# Mutating a nanobody against an ABM domain-containing protein

The target is an ABM domain-containing protein from Pseudomonadota.

Target sequence, possibly one domain of the protein: MWAVTRSIKFQNKLAKEAIINALKSRSKDMFQDGDMIIRAFTNVTENSIEIFHLFKNKEYVNKQRAGWTNQFWQDIREMGGTVSFTEGECEVEYSPRIDLKDFSKIE

Starting nanobody, numbered sequentially along the chain: QVQLQESGGGTVQPGGSLKLSCSAAPELFKRFKAMGWFRQAPGQEREFVAGIILRYDITYYADSVKGRFTISRDNAMNAVYLQMNSVKAEDTAVYYCAAAGRLGIYGVEESFDYWGQGTQVTVSS

In silico complex, binder last:
């Protein structure tokens, strides 16, 4: 598995809300194609976020970087935001008390 | 020499609907990266209403209109629209279309370089 984590600072709350909503509106296609397994949004400050992506493998990530996805992150910078990222091979562990289909119900 | 042409303004009852349009010449429209709507009521400062980032169809709204207004675009008509639903008396204003050939700070009037002349919307019984 391959993980990509992006750290984003926005110039205002309106930009943060708009970009998060846009990313969430595209989630169905990302999951449905089987390339994205997990996405998590961490609200770091009122104007910043950290986005964790888990992909099946690096090949999908490399194809998306060669396409329009890199332009999207550059456009955030043009709008006065900052974007950085880290990535690597990812080994996943999870609680034996959880069914991943019912993640919100942890006992 | 109006570069942006607004239309669709008029009188509407509270709770009603109205659709505003904004168009530009094709050569100008293809250079736009962002478009939006602002409004100004008598004695008030101009305020942001809604905007769109054209490359991605990313839409964003002032809190006062969220859930009631929708911005959209039509590339074949070189136009953007503001669908106004569930209108209130507070929505009475002159509505201005705005555009930019660059990306700027969301909801900030200074980020827009092109402006229409405005169209009046009046919400009254």
């Amino acid at each position: 598995m391959w993980a990509v984590t992006r750290s984003i600072k926005f110039q205002n709350k309106l930009a943060k809300e708009a970009i998060i909503n846009a990313l969430k509106s595209r989630s169905k296609d990302m999951f449905q194609d089987g390339d994205m397994i997990i996405r998590a949004f961490t609200n770091v400050t009122e104007n910043s976020i950290e986005i964790f992506h888990l992909f099946k493998n690096k090949e999908y990530v490399n194809k998306q970087r060669a396409g329009w996805t890199n332009q999207f992150w550059q456009d955030i910078r043009e709008m006065g935001g900052t974007v950085s990222f880290t990535e690597g091979e990812c080994e996943v562990e999870y609680s034996p008390r959880i069914d991943l289909k019912d993640f919100s119900k942890i006992e | 020499q109006v570069q942006l042409q607004e239309s669709g303004g008029g009188t509407v009852q509270p709770g009603g609907s109205l659709k505003l349009s904004c168009s530009a010449a094709p050569e100008l429209f293809k250079r736009f990266k962002a478009m939006g709507w602002f409004r100004q009521a008598p004695g008030q400062e101009r305020e942001f209403v809604a905007g769109i980032i054209l490359r991605y169809d990313i839409t964003y709204y002032a809190d006062s209109v969220k859930g009631r207004f929708t911005i959209s675009r039509d590339n074949a008509m070189n136009a953007v629209y503001l669908q106004m639903n569930s209108v209130k008396a507070e929505d009475t204003a002159v509505y201005y279309c705005a555009a930019a050939g660059r990306l700027g700070i969301y909801g900030v009037e200074e980020s827009f370089d092109y402006w229409g002349q405005g169209t009046q919307v009046t919400v009254s019984s």

All structures and binding effects here are model predictions, and experiments might show something different.

Step 1. The starting design, our current lead, receives p.Ile58Val + p.Gly104Tyr + p.Gly107Ile. Ile58 in CDR2 packs against the target's helical Ala18 and Ala22, while the CDR3 glycines, 104 and 107, just graze its Met79 and Leu14, respectively. The result is a predicted loss. No reliable binding pose emerges, so there are no new contacts to inspect. Valine may fall short of the alanines, or the loop may need glycine's small size and flexibility.

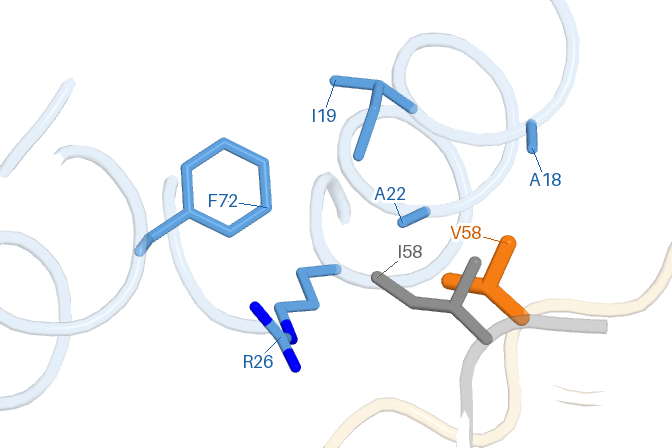
The p.Ile58Val site near target Ala18, Ala22 and Phe72, with the old side chain gray, the new one orange and target residues blue. Here and below, any dashes link polar atoms that lie close in one sampled model; the text follows the consensus of the predictions, so the two can differ.

Step 2. The same positions become p.Ile58Phe + p.Gly104Phe + p.Gly107Leu, again replacing the side chain on target Ala18 and Ala22 and the glycines beside Met79 and Leu14. This variant is inferior by the score and cannot be placed with confidence. Position 58 has now been both shrunk and enlarged, but both attempts also put bulk on the glycines, which could be the shared problem.

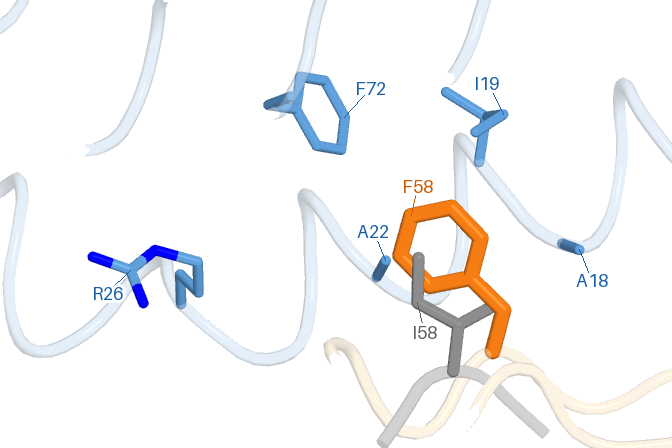
A close view of p.Ile58Phe with target Ala18, Ile19, Ala22, Arg26 and Phe72.

Step 3. Next comes p.Leu103Lys + p.Ile105Val in CDR3. Leu103 lies against the target's Asp75, Glu78 and Met79, and Ile105 against its loop residue Gln11. The pair gives a predicted loss, with no dependable pose. Lysine looks like a natural partner for the acids, but leucine's nonpolar packing may be worth more, and the shorter valine could also contribute.

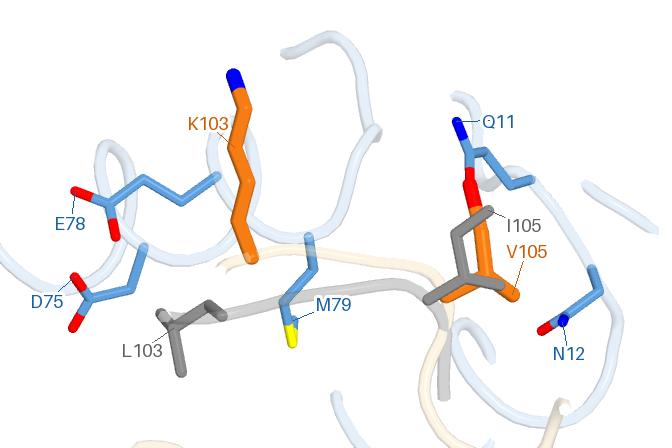
Mutations p.Leu103Lys + p.Ile105Val beside target Gln11, Asn12, Asp75, Glu78 and Met79.

Step 4. The single mutation p.Tyr106Glu removes a CDR3 ring that covers target Leu14, Ala15, Ala18 and Met79, at a position whose backbone hydrogen-bonds to target Asn12. It brings a predicted gain and becomes the current lead. Glu106 hydrogen-bonds to target Gln11, while the neighboring Ile105 leaves Gln11 and takes over the Asn12 bond and the nonpolar patch. The framework's Phe48 loses target Leu14, and its Asp63 no longer sits near the like-charged target Glu17. My inference is that the patch suits an aliphatic side chain better than tyrosine, and the loop shifts to supply one.

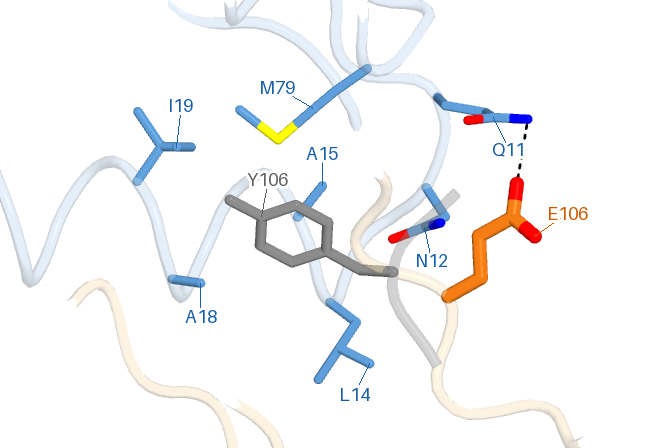
The p.Tyr106Glu site with target Gln11, Asn12, Leu14, Ala15, Ala18, Ile19 and Met79.

Step 5. Onto the Glu106 lead goes p.Tyr56Arg + p.Thr59His + p.Gly104Asp. Tyr56 in CDR2 packs on target Trp68, Phe72 and Asp75, and hydrogen-bonds to Asp75 and the Phe72 backbone. Thr59 and Gly104 only brush target Ala18 and Met79, respectively. The predicted loss is large, and the pose becomes uncertain. Removing a ring from aromatic neighbors is a plausible cause, though the other mutations may share the blame.

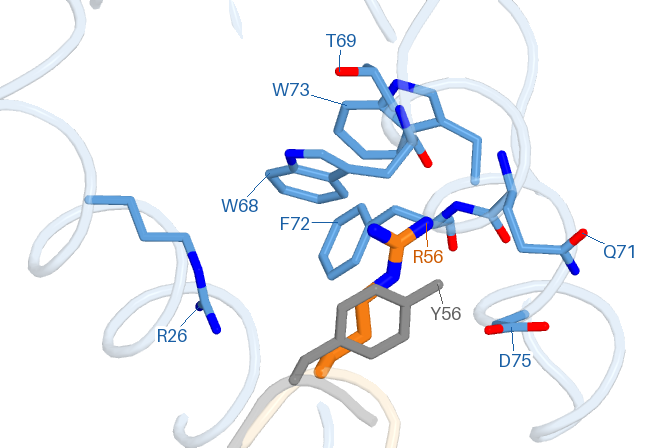
Mutation p.Tyr56Arg, superimposed on the earlier design's pose, near target Trp68, Gln71, Phe72 and Asp75.

Step 6. With p.Arg102Lys, one basic residue replaces another at a CDR3 position that has no stable contact with the target. The score is essentially unchanged, and the current lead stays. Lys102 makes no lasting contact either, although the nanobody's Tyr60 loses its packing on target Ala18. Keeping the charge at a site off the interface seems to matter little.

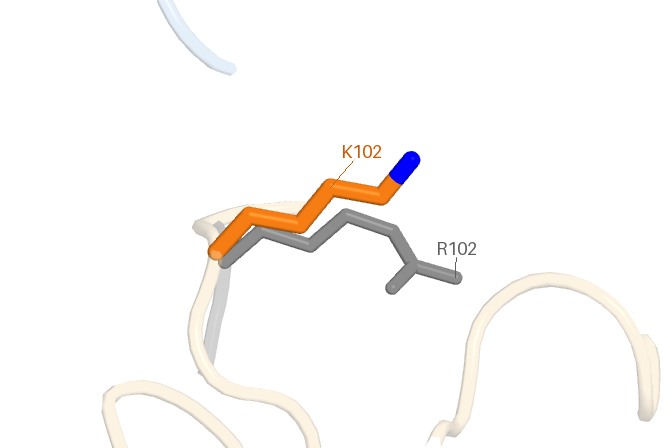
The p.Arg102Lys site, with no target residue near enough to draw.

Step 7. Another CDR3 residue without a persistent target contact changes in p.Val108Leu. By the score, the variant is inferior. Leu108 also stays clear of the target, but Ile105 gives up target Asn12, Leu14 and Ala15 and returns to Gln11. Glu106 picks up the backbone bond to Asn12, and Phe48 regains target Leu14. This suggests that position 108 helps shape the loop, and that leucine undoes the favorable shift of step 4.

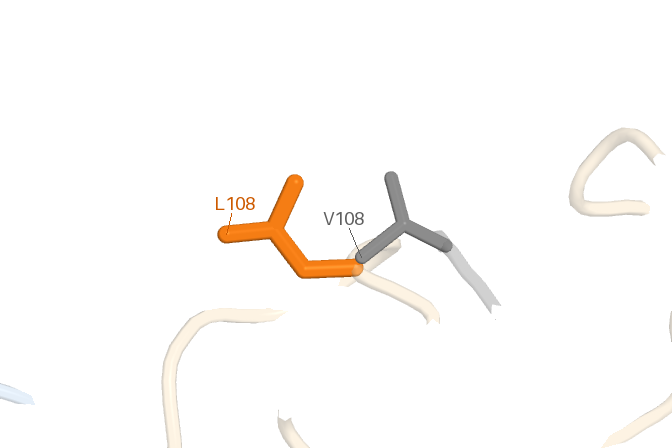
A close view of p.Val108Leu, with no target residue within drawing range.

Step 8. The combination p.Ile58Leu + p.Thr59Ile + p.Ile105Leu alters the nanobody's packing on target Ala18 and Ala22 at 58, and its slight touch on Ala18 at 59. Ile105, in the current lead, covers target Leu14, Ala15, Ala18, Ile19 and Met79 and bonds through its backbone to Asn12. A large predicted loss follows, without a credible pose. Leucine is as hydrophobic as isoleucine but branches farther from the backbone, so shape may matter at 58 or 105. The three effects cannot be separated.

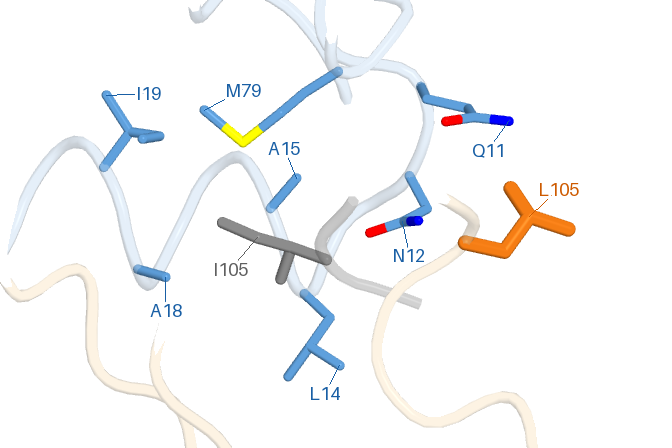
Mutation p.Ile105Leu, overlaid on the earlier design's pose, near target Asn12, Leu14, Ala15, Ala18, Ile19 and Met79.

Step 9. The mutation p.Asp57Glu lengthens a CDR2 acid that has no steady partner on the target. It is about neutral by the score and is not kept. Glu57 remains out of contact. Tyr56 adds a hydrogen bond to the target's Gln71 backbone, while Glu106 loses its bond to target Gln11, and these changes may roughly cancel.

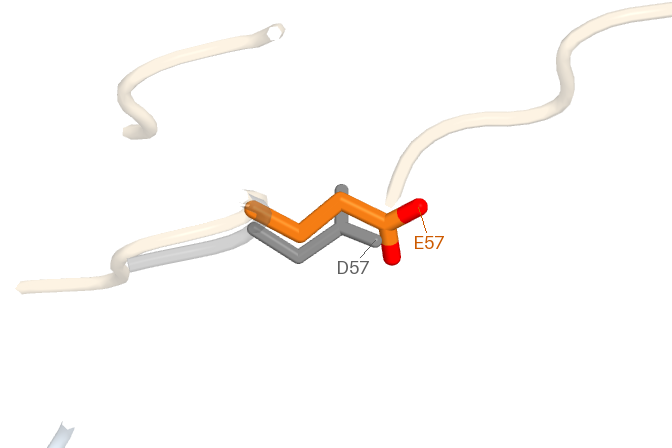
The p.Asp57Glu site, where no target residue lies close enough to show.

Step 10. Here the mutations are p.Tyr56Arg + p.Tyr60Phe + p.Ile105Leu. Tyr56 sits against target Trp68, Phe72 and Asp75, Tyr60 in CDR2 against Leu14 and Ala18, and Ile105 on the patch around Ala15. The variant is far inferior by the score, and its position on the target is unresolved. Arg56 and Leu105 have each appeared in an earlier large loss, so this says little about the hydroxyl removed at 60.

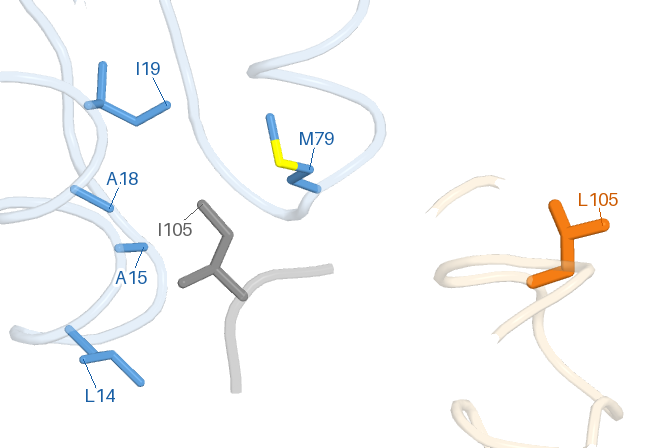
Mutation p.Ile105Leu, placed on the earlier design's pose, with target Leu14, Ala15, Ala18, Ile19 and Met79.

Step 11. CDR2 receives p.Arg55Tyr + p.Asp57Glu + p.Thr59Ser. In the current lead, Arg55 packs on target Gln71, Asp57 has no stable contact, and Thr59 skims target Ala18. The score hardly moves, so the lead is retained. Tyr55 just reaches target Trp68, Glu57 stays free, and Ser59 still skims Ala18. Elsewhere, Ile105 loses target Ile19, and Asp63 again approaches target Glu17. These three positions appear fairly tolerant, probably because they contribute little packing.

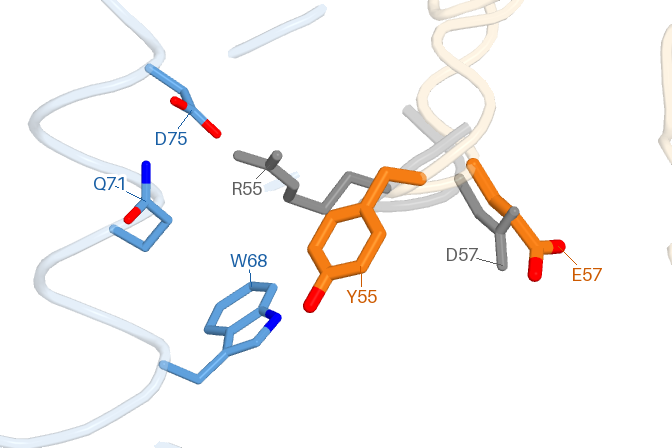
Mutations p.Arg55Tyr + p.Asp57Glu with target Trp68, Gln71 and Asp75.

Step 12. All three CDRs change in p.Lys33Ser + p.Ile58Phe + p.Glu106Ser. Lys33 in CDR1 forms a salt bridge with target Glu78, Ile58 rests on Ala18 and Ala22, and Glu106 hydrogen-bonds to Gln11. This produces a large predicted loss and no trustworthy pose. Serine cannot replace the salt bridge, may not reach Gln11, and comes with a phenylalanine that could crowd the alanines. Any of these might be responsible.

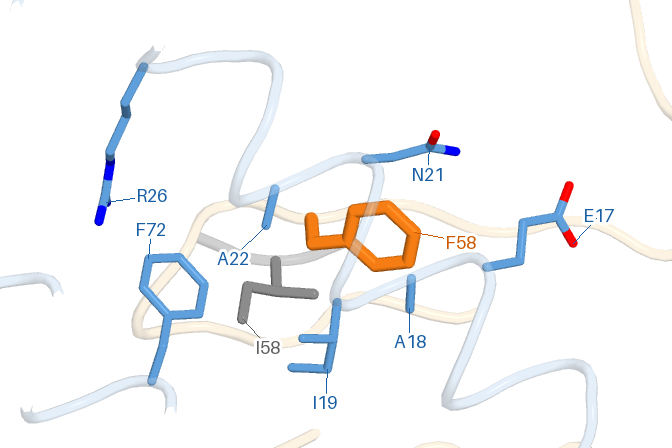
The p.Ile58Phe site near target Ala18, Ile19, Ala22, Arg26 and Phe72.

Step 13. On its own, p.Tyr56Lys replaces the residue that packs on target Trp68, Phe72 and Asp75 and hydrogen-bonds to the latter two. By the score it is far inferior, with no convincing pose. This time the effect belongs to one position. A possible charge pair with Asp75 apparently cannot make up for a flat, nonpolar ring, which also fits both arginine variants.

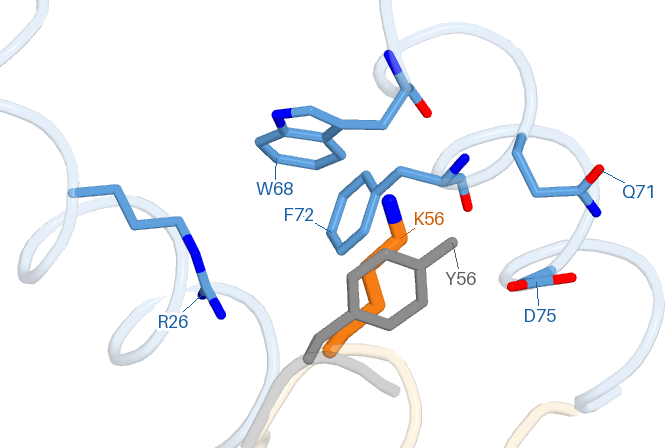
Mutation p.Tyr56Lys, laid over the earlier design's pose, with target Arg26, Trp68, Gln71, Phe72 and Asp75.

Step 14. In p.Ile53Leu + p.Gly104Asp + p.Gly107Asn, the CDR2 residue Ile53 packs on target Met79, and the glycines lightly touch Met79 and Leu14. The outcome is a large predicted loss, and the complex cannot be modelled reliably. Polar replacements for the glycines have now accompanied losses, just as hydrophobic ones did. Limited room or a need for backbone flexibility would explain both, though neither glycine has been changed alone.

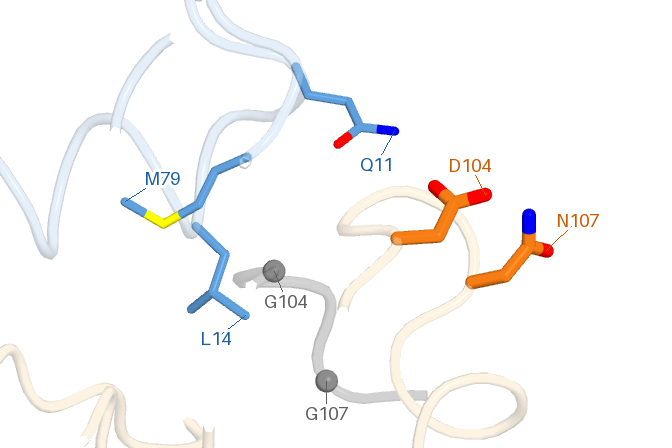
Mutations p.Gly104Asp + p.Gly107Asn, superimposed on the earlier design's pose, near target Gln11, Leu14 and Met79.

Step 15. The pair p.Ile53Leu + p.Glu106Met changes the nanobody's contact with target Met79 and its hydrogen-bond partner for target Gln11. It is superior by the score, and both mutations enter the current lead. Leu53 still packs on Met79, which points toward the glycine replacements as the trouble in step 14. Met106 covers target Leu14, Ala15, Ala18, Ile19 and Met79, with a backbone bond to Asn12, and Ile105 returns to Gln11. Phe48 recovers target Leu14, and Leu103 gains a backbone bond to target Glu78. Flexible, nonpolar methionine probably fills the patch better than tyrosine did while freeing Ile105, but its effect is not isolated from that of Leu53.

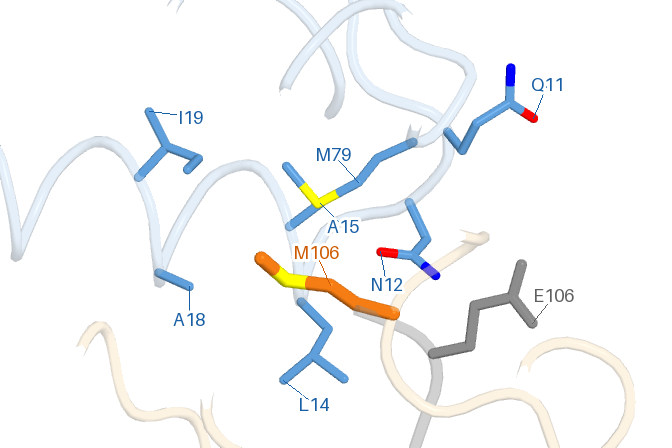
The p.Glu106Met site with target Gln11, Asn12, Leu14, Ala15, Ala18, Ile19 and Met79.

Step 16. That lead receives p.Phe32Leu + p.Ala34Val + p.Tyr56Phe. The two CDR1 residues make no steady target contact. Tyr56 packs on target Trp68, Phe72 and Asp75, hydrogen-bonding to Asp75 and the backbones of Gln71 and Phe72. The combination yields a predicted gain and is carried forward. Phe56 gives up those bonds, packs on target Arg26, Trp68, Gln71 and Phe72, and bonds through its own backbone to Arg26. The ring thus seems to matter more than the hydroxyl. Leu32 and Val34 remain out of contact but could contribute indirectly.

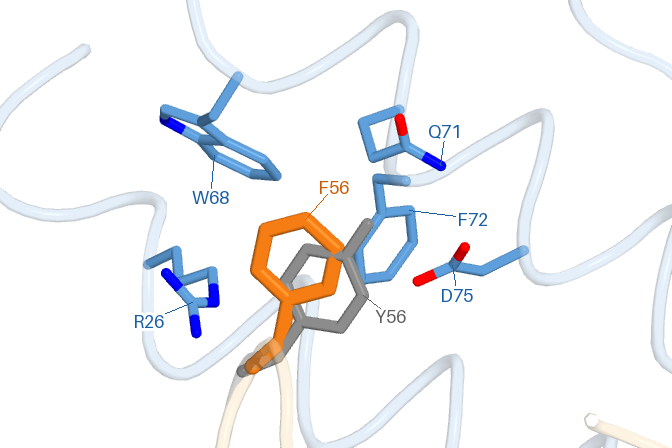
A close view of p.Tyr56Phe with target Arg26, Trp68, Gln71, Phe72 and Asp75.

The best design is the one from step 16, carrying p.Phe32Leu + p.Ala34Val + p.Ile53Leu + p.Tyr56Phe + p.Tyr106Met. It is far superior to the start by the score, and its interface is predicted with confidence.

Final sequence: QVQLQESGGGTVQPGGSLKLSCSAAPELFKRLKVMGWFRQAPGQEREFVAGILLRFDITYYADSVKGRFTISRDNAMNAVYLQMNSVKAEDTAVYYCAAAGRLGIMGVEESFDYWGQGTQVTVSS

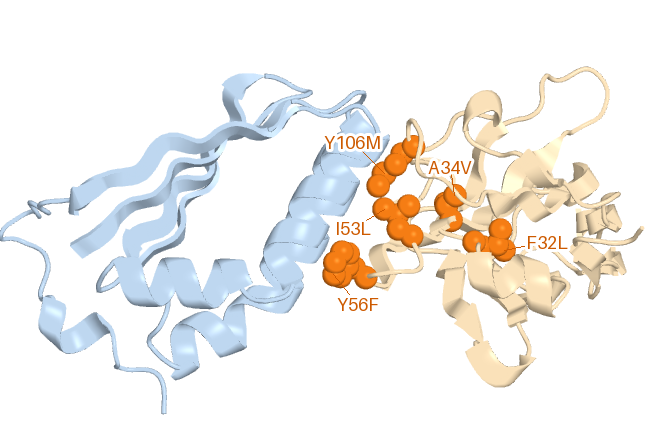
The whole final complex, with the target pale blue, the nanobody pale orange and side chains that differ from the start as orange spheres.

For this target, the predictions favor nonpolar packing on its helices at two main sites. The patch around target Leu14, Ala15, Ala18 and Met79 prefers an aliphatic side chain, either the nanobody's Met106 or its shifted Ile105, with a backbone bond to target Asn12. Target Trp68 and Phe72 favor an aromatic ring at nanobody position 56, where the hydroxyl appears dispensable. Phe48, Leu53, Ile58, Tyr60 and Leu103 supply the surrounding packing. Lys33, Arg55 and Lys66 pair with target Glu78, Asp75 and Glu17, respectively, although Arg55 appears replaceable.

The predictions argue most clearly against lysine at nanobody position 56, and against leucine at 108 in the Glu106 background. They also lean toward avoiding arginine at 56 and keeping Ile58, Leu103, Ile105, Gly104 and Gly107, but that evidence comes only from combined mutations.